# Fitting a nanobody around a helical lysine

A lysine sits in the middle of this binding site, offering a long, greasy stem to lean on and a positive tip to pair with. It belongs to a helical protein from Entomoplasmatales, the cellobiose-specific IIA component of the PTS system.

Target sequence: MNEKIINVSMELIATAGTAKSMALSAITIAQKKNKKKALEMLSEAKLELNKVHNIHGDLIAQEAGGEKLDISLLFVHSQDHLTSAIIIIDLAEHLINLYTN

Starting nanobody: QVQLQESGGGLVQPGGSLRLSCAASGFLIKAYNMGWFRQAPGKEREFVAASRGGDGRTNYADSVKGRFTISTDNAKNTVYLQMNSLNSGDTAVYYCAAQKVYMFSVVGPSQYQYWGQGTQVTVSS

Computed backbone of the complex, before any changes:
């Protein structure tokens, strides 16, 4: 098993989890009618998730350059966490606007 | 609610300069990739320039490299396009657009969630 792919997968899972937690917190802040703080927290969630996207882009560049990547169930699982974080952040933006409208 | 408002368009002679501004409200541009697109009559909307959120990395269409500069001011929540050495091929409606910072490609207009109404730039002698 490629230790680099395991470490990348664990980092993707952890970072996506942090971004999700921040987005959910932003919704709670919006429920308390603090739009400015809610948007700042959501922005931090997006920037946190962007760190993971850069790692993902590096892997795509390596594969495009001819390096074969060893795809594992753990790596596939990490993509589920990334996708769920994106969805939660997208919905949180709409919920913030709804609660603070 | 969410708005992008362009300004700074107008009529300019070949070789001249213009600076476009795009003020954003309803979201913080620091967490978005901000882009400029343009559309000439009868043509498809085309990519001009983008600035990534986070690291500020920029991308330019080949036709504008060295002539146009994109920049951002997070405190004013505004993105700019400085256009120098304008020629007749630059005549178009210029649109400001925003996509989430984690989007992979900045050049595809279908990848942008928010759009301004556009500002006309006309280069004529």
């Amino acid at each position: 098993m490629n230790e680099k792919i395991i470490n990348v997968s664990m980092e993707l899972i952890a970072t996506a989890g942090t971004a999700k937690s921040m987005a959910l917190s932003a919704i709670t802040i919006a429920q308390k009618k603090n739009k400015k703080k809610a948007l700042e927290m959501l922005s931090e969630a997006k920037l946190e998730l962007n760190k993971v996207h850069n790692i993902h882009g590096d892997l795509i560049a390596q594969e495009a350059g001819g390096e074969k990547l060893d795809i594992s169930l753990l790596f596939v699982h990490s993509q589920d966490h990334l996708t769920s974080a994106i969805i939660i952040i997208d919905l949180a933006e709409h919920l913030i606007n709804l609660y603070t409208n | 609610q969410v708005q992008l408002q362009e300004s700074g368009g107008g009529l300019v002679q070949p070789g001249g300069s213009l600076r476009l501004s795009c003020a954003a409200s309803g979201f913080l541009i620091k967490a978005y990739n901000m882009g400029w697109f343009r559309q000439a009559p009868g043509k498809e909307r085309e990519f001009v320039a983008a600035s990534r959120g986070g690291d500020g990395r920029t991308n330019y269409a080949d036709s504008v490299k060295g002539r146009f500069t994109i920049s951002t001011d997070n405190a004013k929540n505004t993105v700019y396009l400085q256009m120098n050495s304008l020629n007749s091929g630059d005549t178009a409606v210029y649109y400001c657009a925003a996509q989430k910072v984690y989007m992979f490609s900045v050049v595809g207009p279908s990848q942008y969630q928010y759009w301004g109404q556009g500002t006309q730039v006309t280069v004529s002698s």

Residues are numbered sequentially along each chain, not by an antibody scheme. Every structure and binding outcome here is a prediction, with no measured affinity behind it.

The nanobody's CDR1 and CDR3 loops flank that lysine, the target's K46, with the acidic target residues D90 and E93 nearby.

## Mutant 1

True or false: relative to the starting design, G26I with F27L would favor binding.

Prediction: False; it would disfavor binding.

In CDR1, G26 only grazes the target's L39 and N97, and F27 its E93. The mutant cannot be placed reliably, which such faint contacts do not explain. The loop's shape may matter.

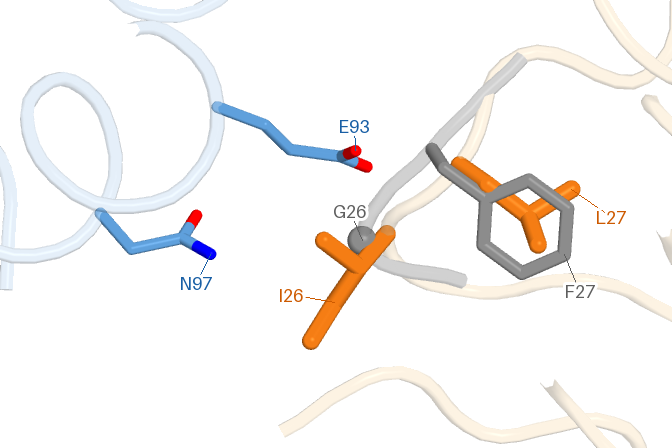
G26I and F27L near the target's E93 and N97, with old side chains gray, new ones orange and target residues blue. Here and below, any dashes link polar atoms that lie close in one sampled model; only those that persist from model to model count as bonds in the text.

## Mutant 2

What is the expected binding outcome of Y32L with G54R?

Prediction: Probably much diminished binding.

CDR1's Y32 rests on the target's K46 and hydrogen-bonds to it and E93, while CDR2's G54 skims target L47. Leucine gives up the ring and arginine adds bulk. Either could explain why no dependable pose emerges.

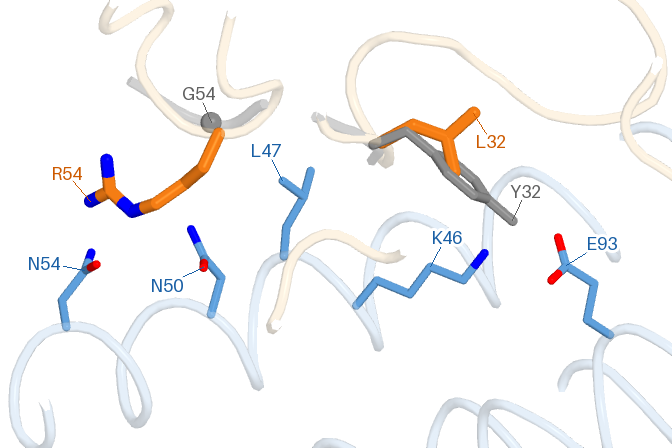
Y32L and G54R, overlaid on the earlier pose, near target K46, L47 and E93.

## Mutant 3

Does the Y32F, V101F mutant retain, exceed or fall short of the binding of the best design so far?

Prediction: It falls short.

Phenylalanine keeps the ring at 32 but cannot hydrogen-bond. It may also crowd position 101 in CDR3, where valine fits against the target's K46 and N50. The new arrangement is uncertain.

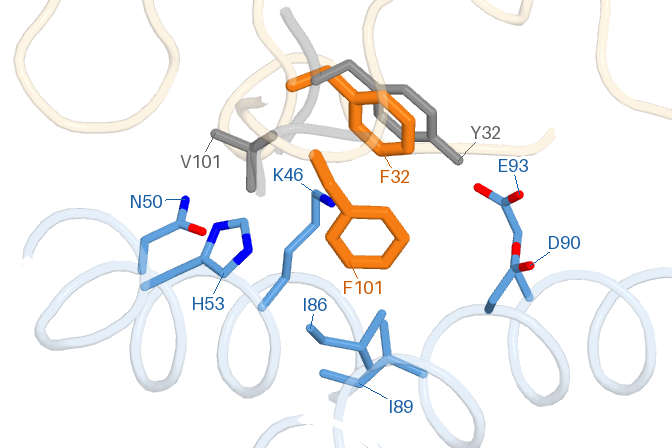
Y32F and V101F beside target K46, N50 and E93.

## Mutant 4

How does binding fare with A31V and K100R?

Prediction: It is impaired.

CDR1's A31 nestles against the target's S43 and K46, and CDR3's K100 forms a salt bridge with target D90. The charge is preserved, yet the model finds no convincing fit, perhaps because both side chains grow.

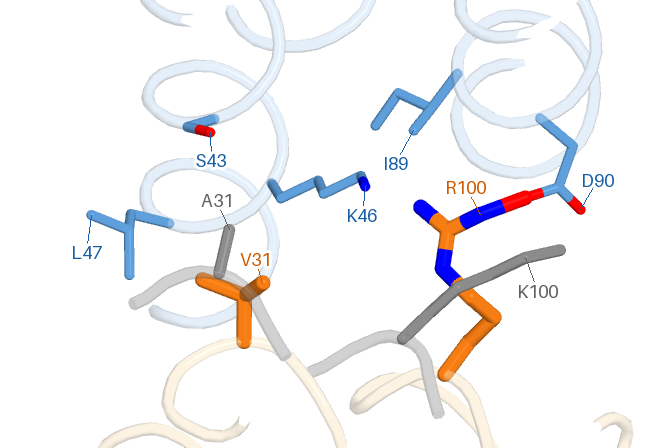
A31V and K100R beside target S43, K46 and D90.

## Mutant 5

Does a mutant with L28I, A31D, Y32L and F104L outperform the best design so far at binding?

Prediction: No, it underperforms.

L28 lies across the target's L39, E40 and S43, and F104 leans on its H53. Both change along with CDR1's contacts to target K46. Without a reliable pose, no single substitution can be blamed.

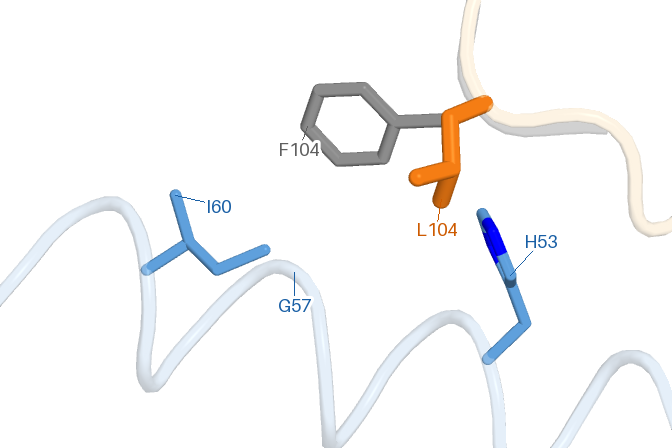
F104L, overlaid on the earlier pose, near target H53, G57 and I60.

## Mutant 6

True or false: relative to the best design so far, F27Y with G53R would favor binding.

Prediction: False; it would weaken binding.

F27 and CDR2's G53 only brush the target's E93 and N50, respectively. Arginine may need room or flexibility that this loop lacks, but the mutant's placement is too uncertain to tell.

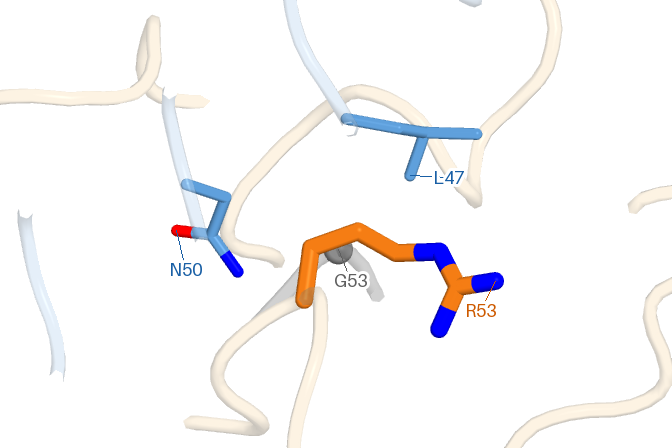
G53R near target L47 and N50.

## Mutant 7

What is the expected binding outcome of A31G with G54R?

Prediction: Probably a steep loss of binding.

Glycine removes the methyl group that meets the target's S43 and K46, and no clear pose remains. Both mutants carrying G54R fare very poorly, casting suspicion on arginine beside target L47, though it never appears alone.

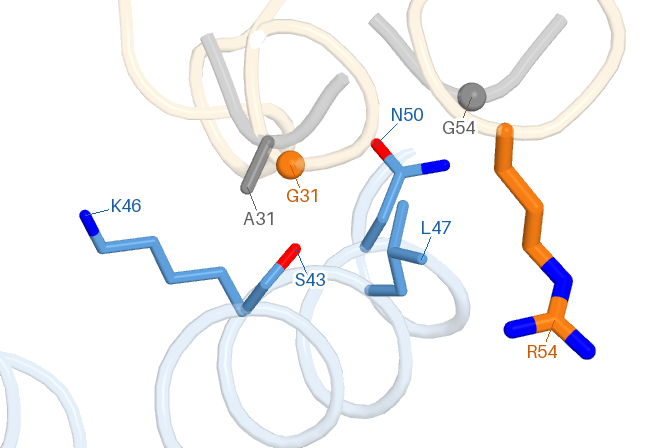
A31G and G54R near target S43, K46 and L47.

## Mutant 8

Does the A31K, Y102S mutant retain, exceed or fall short of the binding of the best design so far?

Prediction: It falls far short.

CDR3's Y102 lies among the target's K46, L49, H53 and I86, hydrogen-bonding to D90 and, through backbone, to H53. Serine probably leaves that space empty, while lysine at 31 brings like charge toward target K46. The complex is left unresolved.

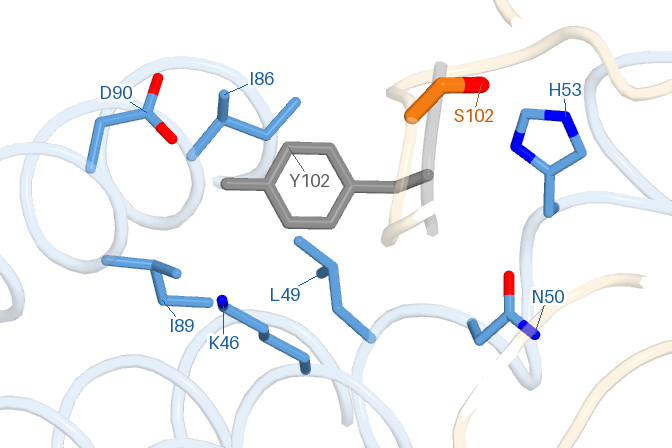
Y102S amid target K46, L49, H53 and I86.

## Mutant 9

How does binding fare with L28M and Y102F?

Prediction: It is impaired.

Phenylalanine drops the hydroxyl that can bond to the target's D90 and adds no surface in return. Methionine puts a floppier chain against target L39. Either might cost these conservative substitutions a well-defined pose.

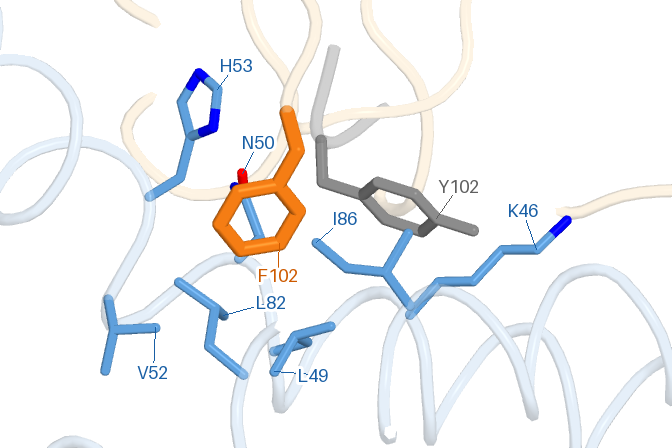
Y102F beside target K46, L49, H53 and I86.

## Mutant 10

Does the L28V, V101D mutant outperform the best design so far at binding?

Prediction: No, it underperforms.

Valine shortens the reach toward the target's L39. Aspartate might seem to suit target K46, but it replaces a nonpolar contact, and burying a charge is costly. No trustworthy pose is available to check this.

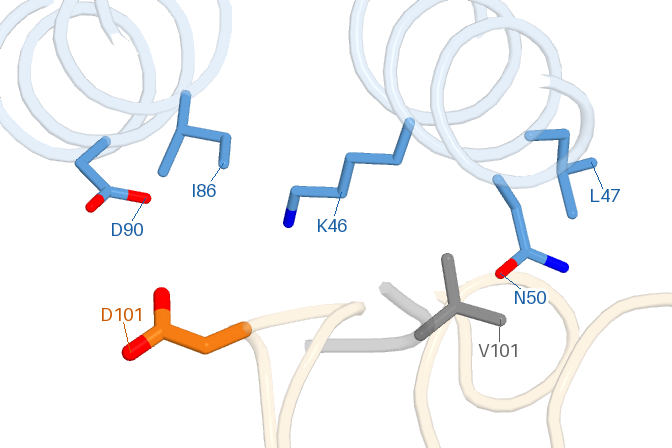
V101D, overlaid on the earlier pose, near target K46 and N50.

## Mutant 11

True or false: relative to the best design so far, F27L, L28I, V101L and Y102H together would favor binding.

Prediction: False; they would strongly disfavor it.

Three substitutions reshape nonpolar side chains, and histidine offers a smaller, more polar ring to the target's L49 and I86. That ring is a plausible culprit, though the mutant cannot be positioned with confidence.

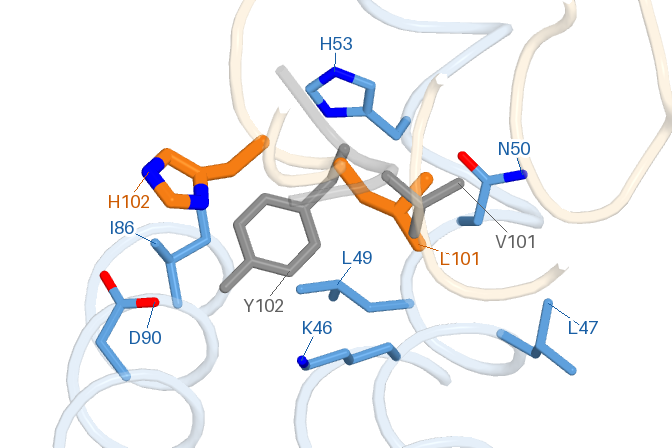
V101L and Y102H near target K46, L49, N50 and I86.

## Mutant 12

What is the expected binding outcome of Y32T with V101E?

Prediction: Probably diminished binding.

Both positions pack against the target's K46. Threonine covers less than tyrosine and glutamate is far more polar than valine, so the lysine's stem may lose its cover. The binding mode is unclear.

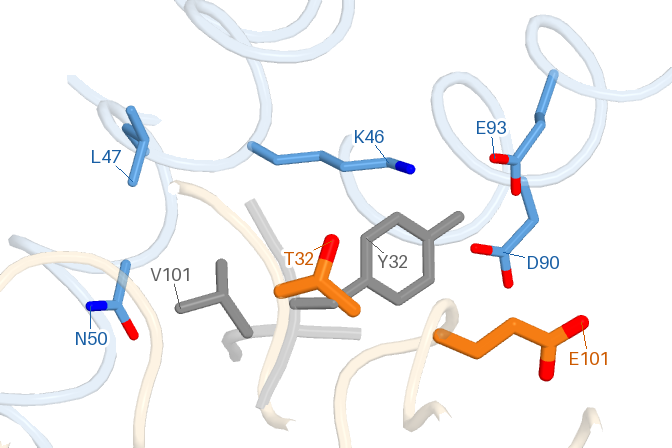
Y32T and V101E, overlaid on the earlier pose, around target K46, N50 and E93.

## Mutant 13

Does the K100P, F104P mutant retain, exceed or fall short of the binding of the best design so far?

Prediction: It exceeds it.

The salt bridge to the target's D90 disappears, and P104 only grazes target H53. Elsewhere, G26 gains a backbone hydrogen bond to target N97, and CDR3's Y114 settles against target E93. The prolines may stiffen CDR3 in a useful shape, or removing a positive charge near target K46 may help. Both carry forward.

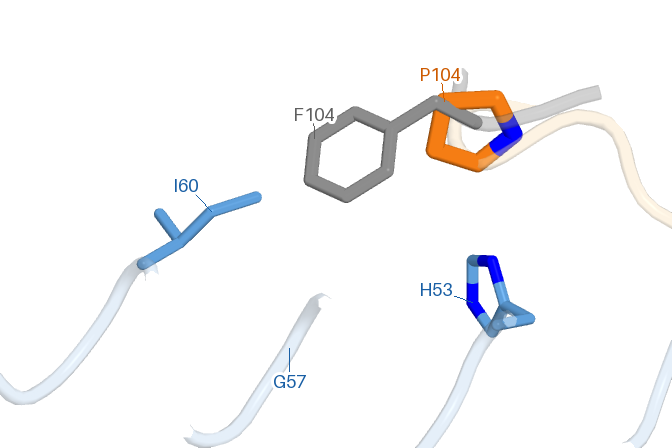
F104P near target H53, G57 and I60.

## Mutant 14

How does binding fare when V101Q and Y114E are added to that design?

Prediction: It is severely impaired.

V101 now touches the target's K46, L47 and N50, and Y114 packs and hydrogen-bonds with target E93. Glutamine makes a nonpolar contact polar, and glutamate sets acid against acid. Repulsion is a reasonable guess, although no firm pose shows it.

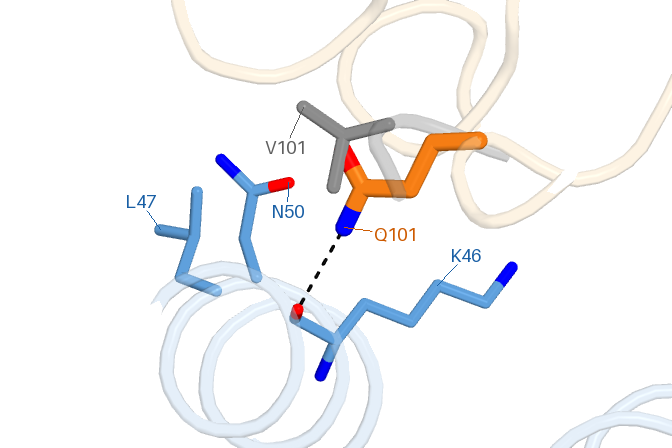
V101Q beside target K46, L47 and N50.

## Mutant 15

Does a mutant with Y32W, Y102W, P104R and Y114K outperform the best design so far at binding?

Prediction: Yes, it outperforms.

Both tryptophans pack on the target's K46, and W102 also meets its H53 and I86, though no longer L49. The tyrosines' hydrogen bonds are gone, suggesting that broad rings can compensate. K114 forms a salt bridge with target E93. R104 forms one with target D58, and packs against and hydrogen-bonds to the backbone of target G57.

Meanwhile A31 picks up target L47, and V101 lets go of target K46. All four substitutions carry forward and share the credit.

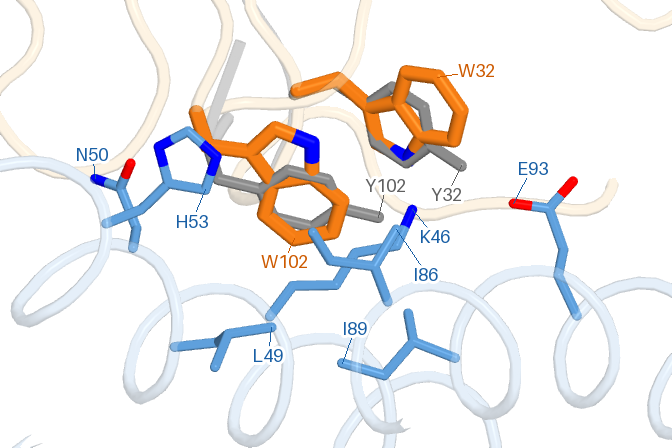
Y32W and Y102W around target K46, H53, I86 and E93.

## Mutant 16

True or false: relative to the best design so far, P100D with Q111E would favor binding.

Prediction: True.

Where proline makes no lasting contact, D100 forms a salt bridge with the target's K46, apparently outweighing the like charge of nearby target D90. W102 also gains target L49. CDR3 position 111 has no stable target contact before or after, so D100 is the likelier contributor, though it is not isolated. Both are kept.

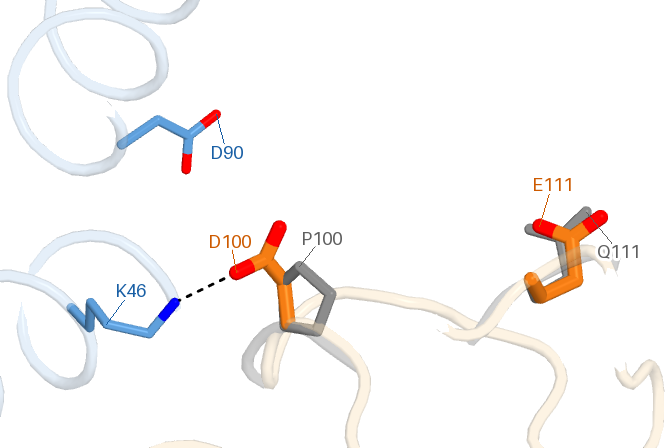
P100D and Q111E, with target K46 and D90.

## Mutant 17

What is the expected binding outcome of F27L with K114R?

Prediction: Probably diminished binding.

Arginine keeps the salt bridge to the target's E93. L27 still brushes target L39 but no longer E93, which W32 now leans on, and CDR1's K30 slips off target S43. These small shifts do not clearly explain the loss.

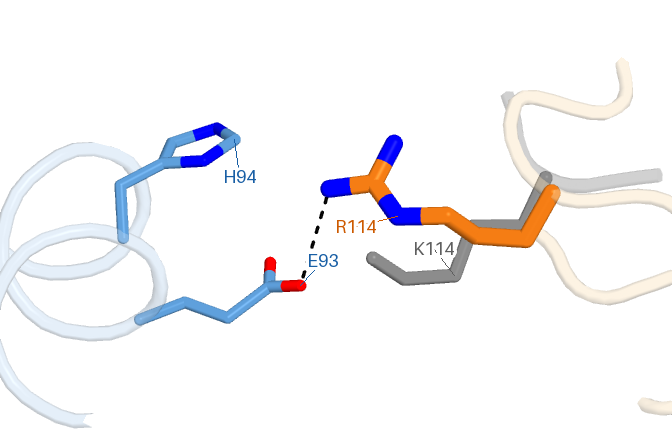
K114R beside target E93 and H94.

## Mutant 18

Does a mutant with F27H, D100Q, V101Q and W102E retain, exceed or fall short of the binding of the best design so far?

Prediction: It falls far short.

Q100 lacks the charge to pair with the target's K46, and E102 puts an acid where tryptophan lies against target L49, I86 and I89. Positions 27 and 101 also turn polar. No credible pose survives, plausibly because the central packing is lost.

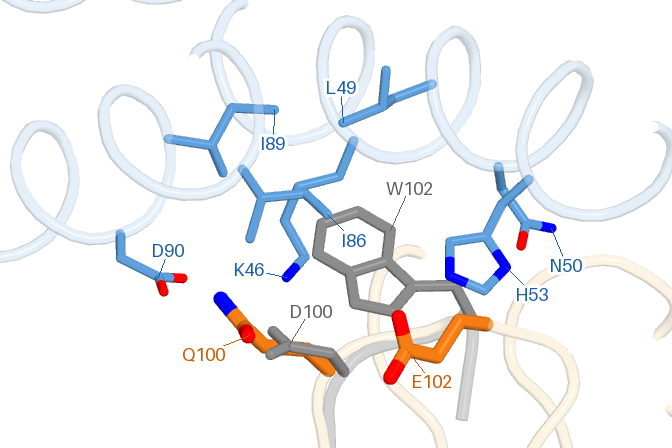
D100Q and W102E, overlaid on the earlier pose, near target K46, L49, I86 and D90.

## What this target wants

The best design overall is mutant 16, carrying Y32W, K100D, Y102W, F104R, Q111E and Y114K. Its interface is modelled with confidence, and its predicted binding is far better than the starting design's.

Final sequence: QVQLQESGGGLVQPGGSLRLSCAASGFLIKAWNMGWFRQAPGKEREFVAASRGGDGRTNYADSVKGRFTISTDNAKNTVYLQMNSLNSGDTAVYYCAAQDVWMRSVVGPSEYQKWGQGTQVTVSS

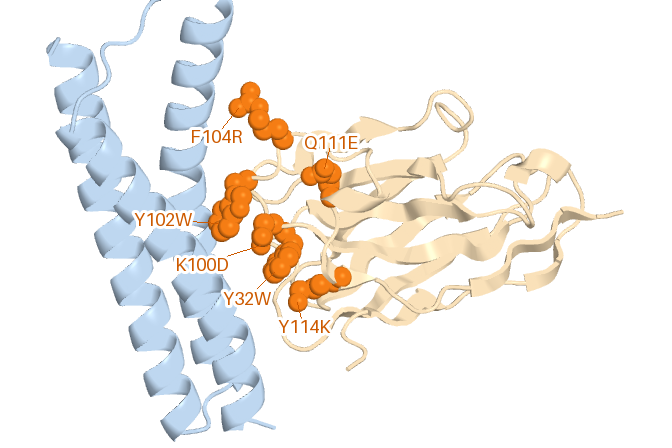
The final complex, with the target pale blue, the nanobody pale orange and side chains that differ from the start as orange spheres.

The predictions favor surrounding the target's K46, with large rings at binder positions 32 and 102 and an acid at 100. W102 has the widest reach, also covering target L49, H53, I86 and I89. Small, nonpolar A31 and V101 fill in beside them.

At the edges, they favor binder K114 opposite target E93, K30 opposite target E40, L28 against target L39, and G26 bonding through backbone to target N97. R104 rests on target G57, but its salt bridge to D58 is absent from the final model and looks less dependable.

They disfavor smaller side chains at 32 and 102, polar or bulkier ones at 101, an acid at 114, arginine in place of the CDR2 glycines, and replacing F27 or L28. Since every mutant combines substitutions, these are patterns rather than verdicts on single residues.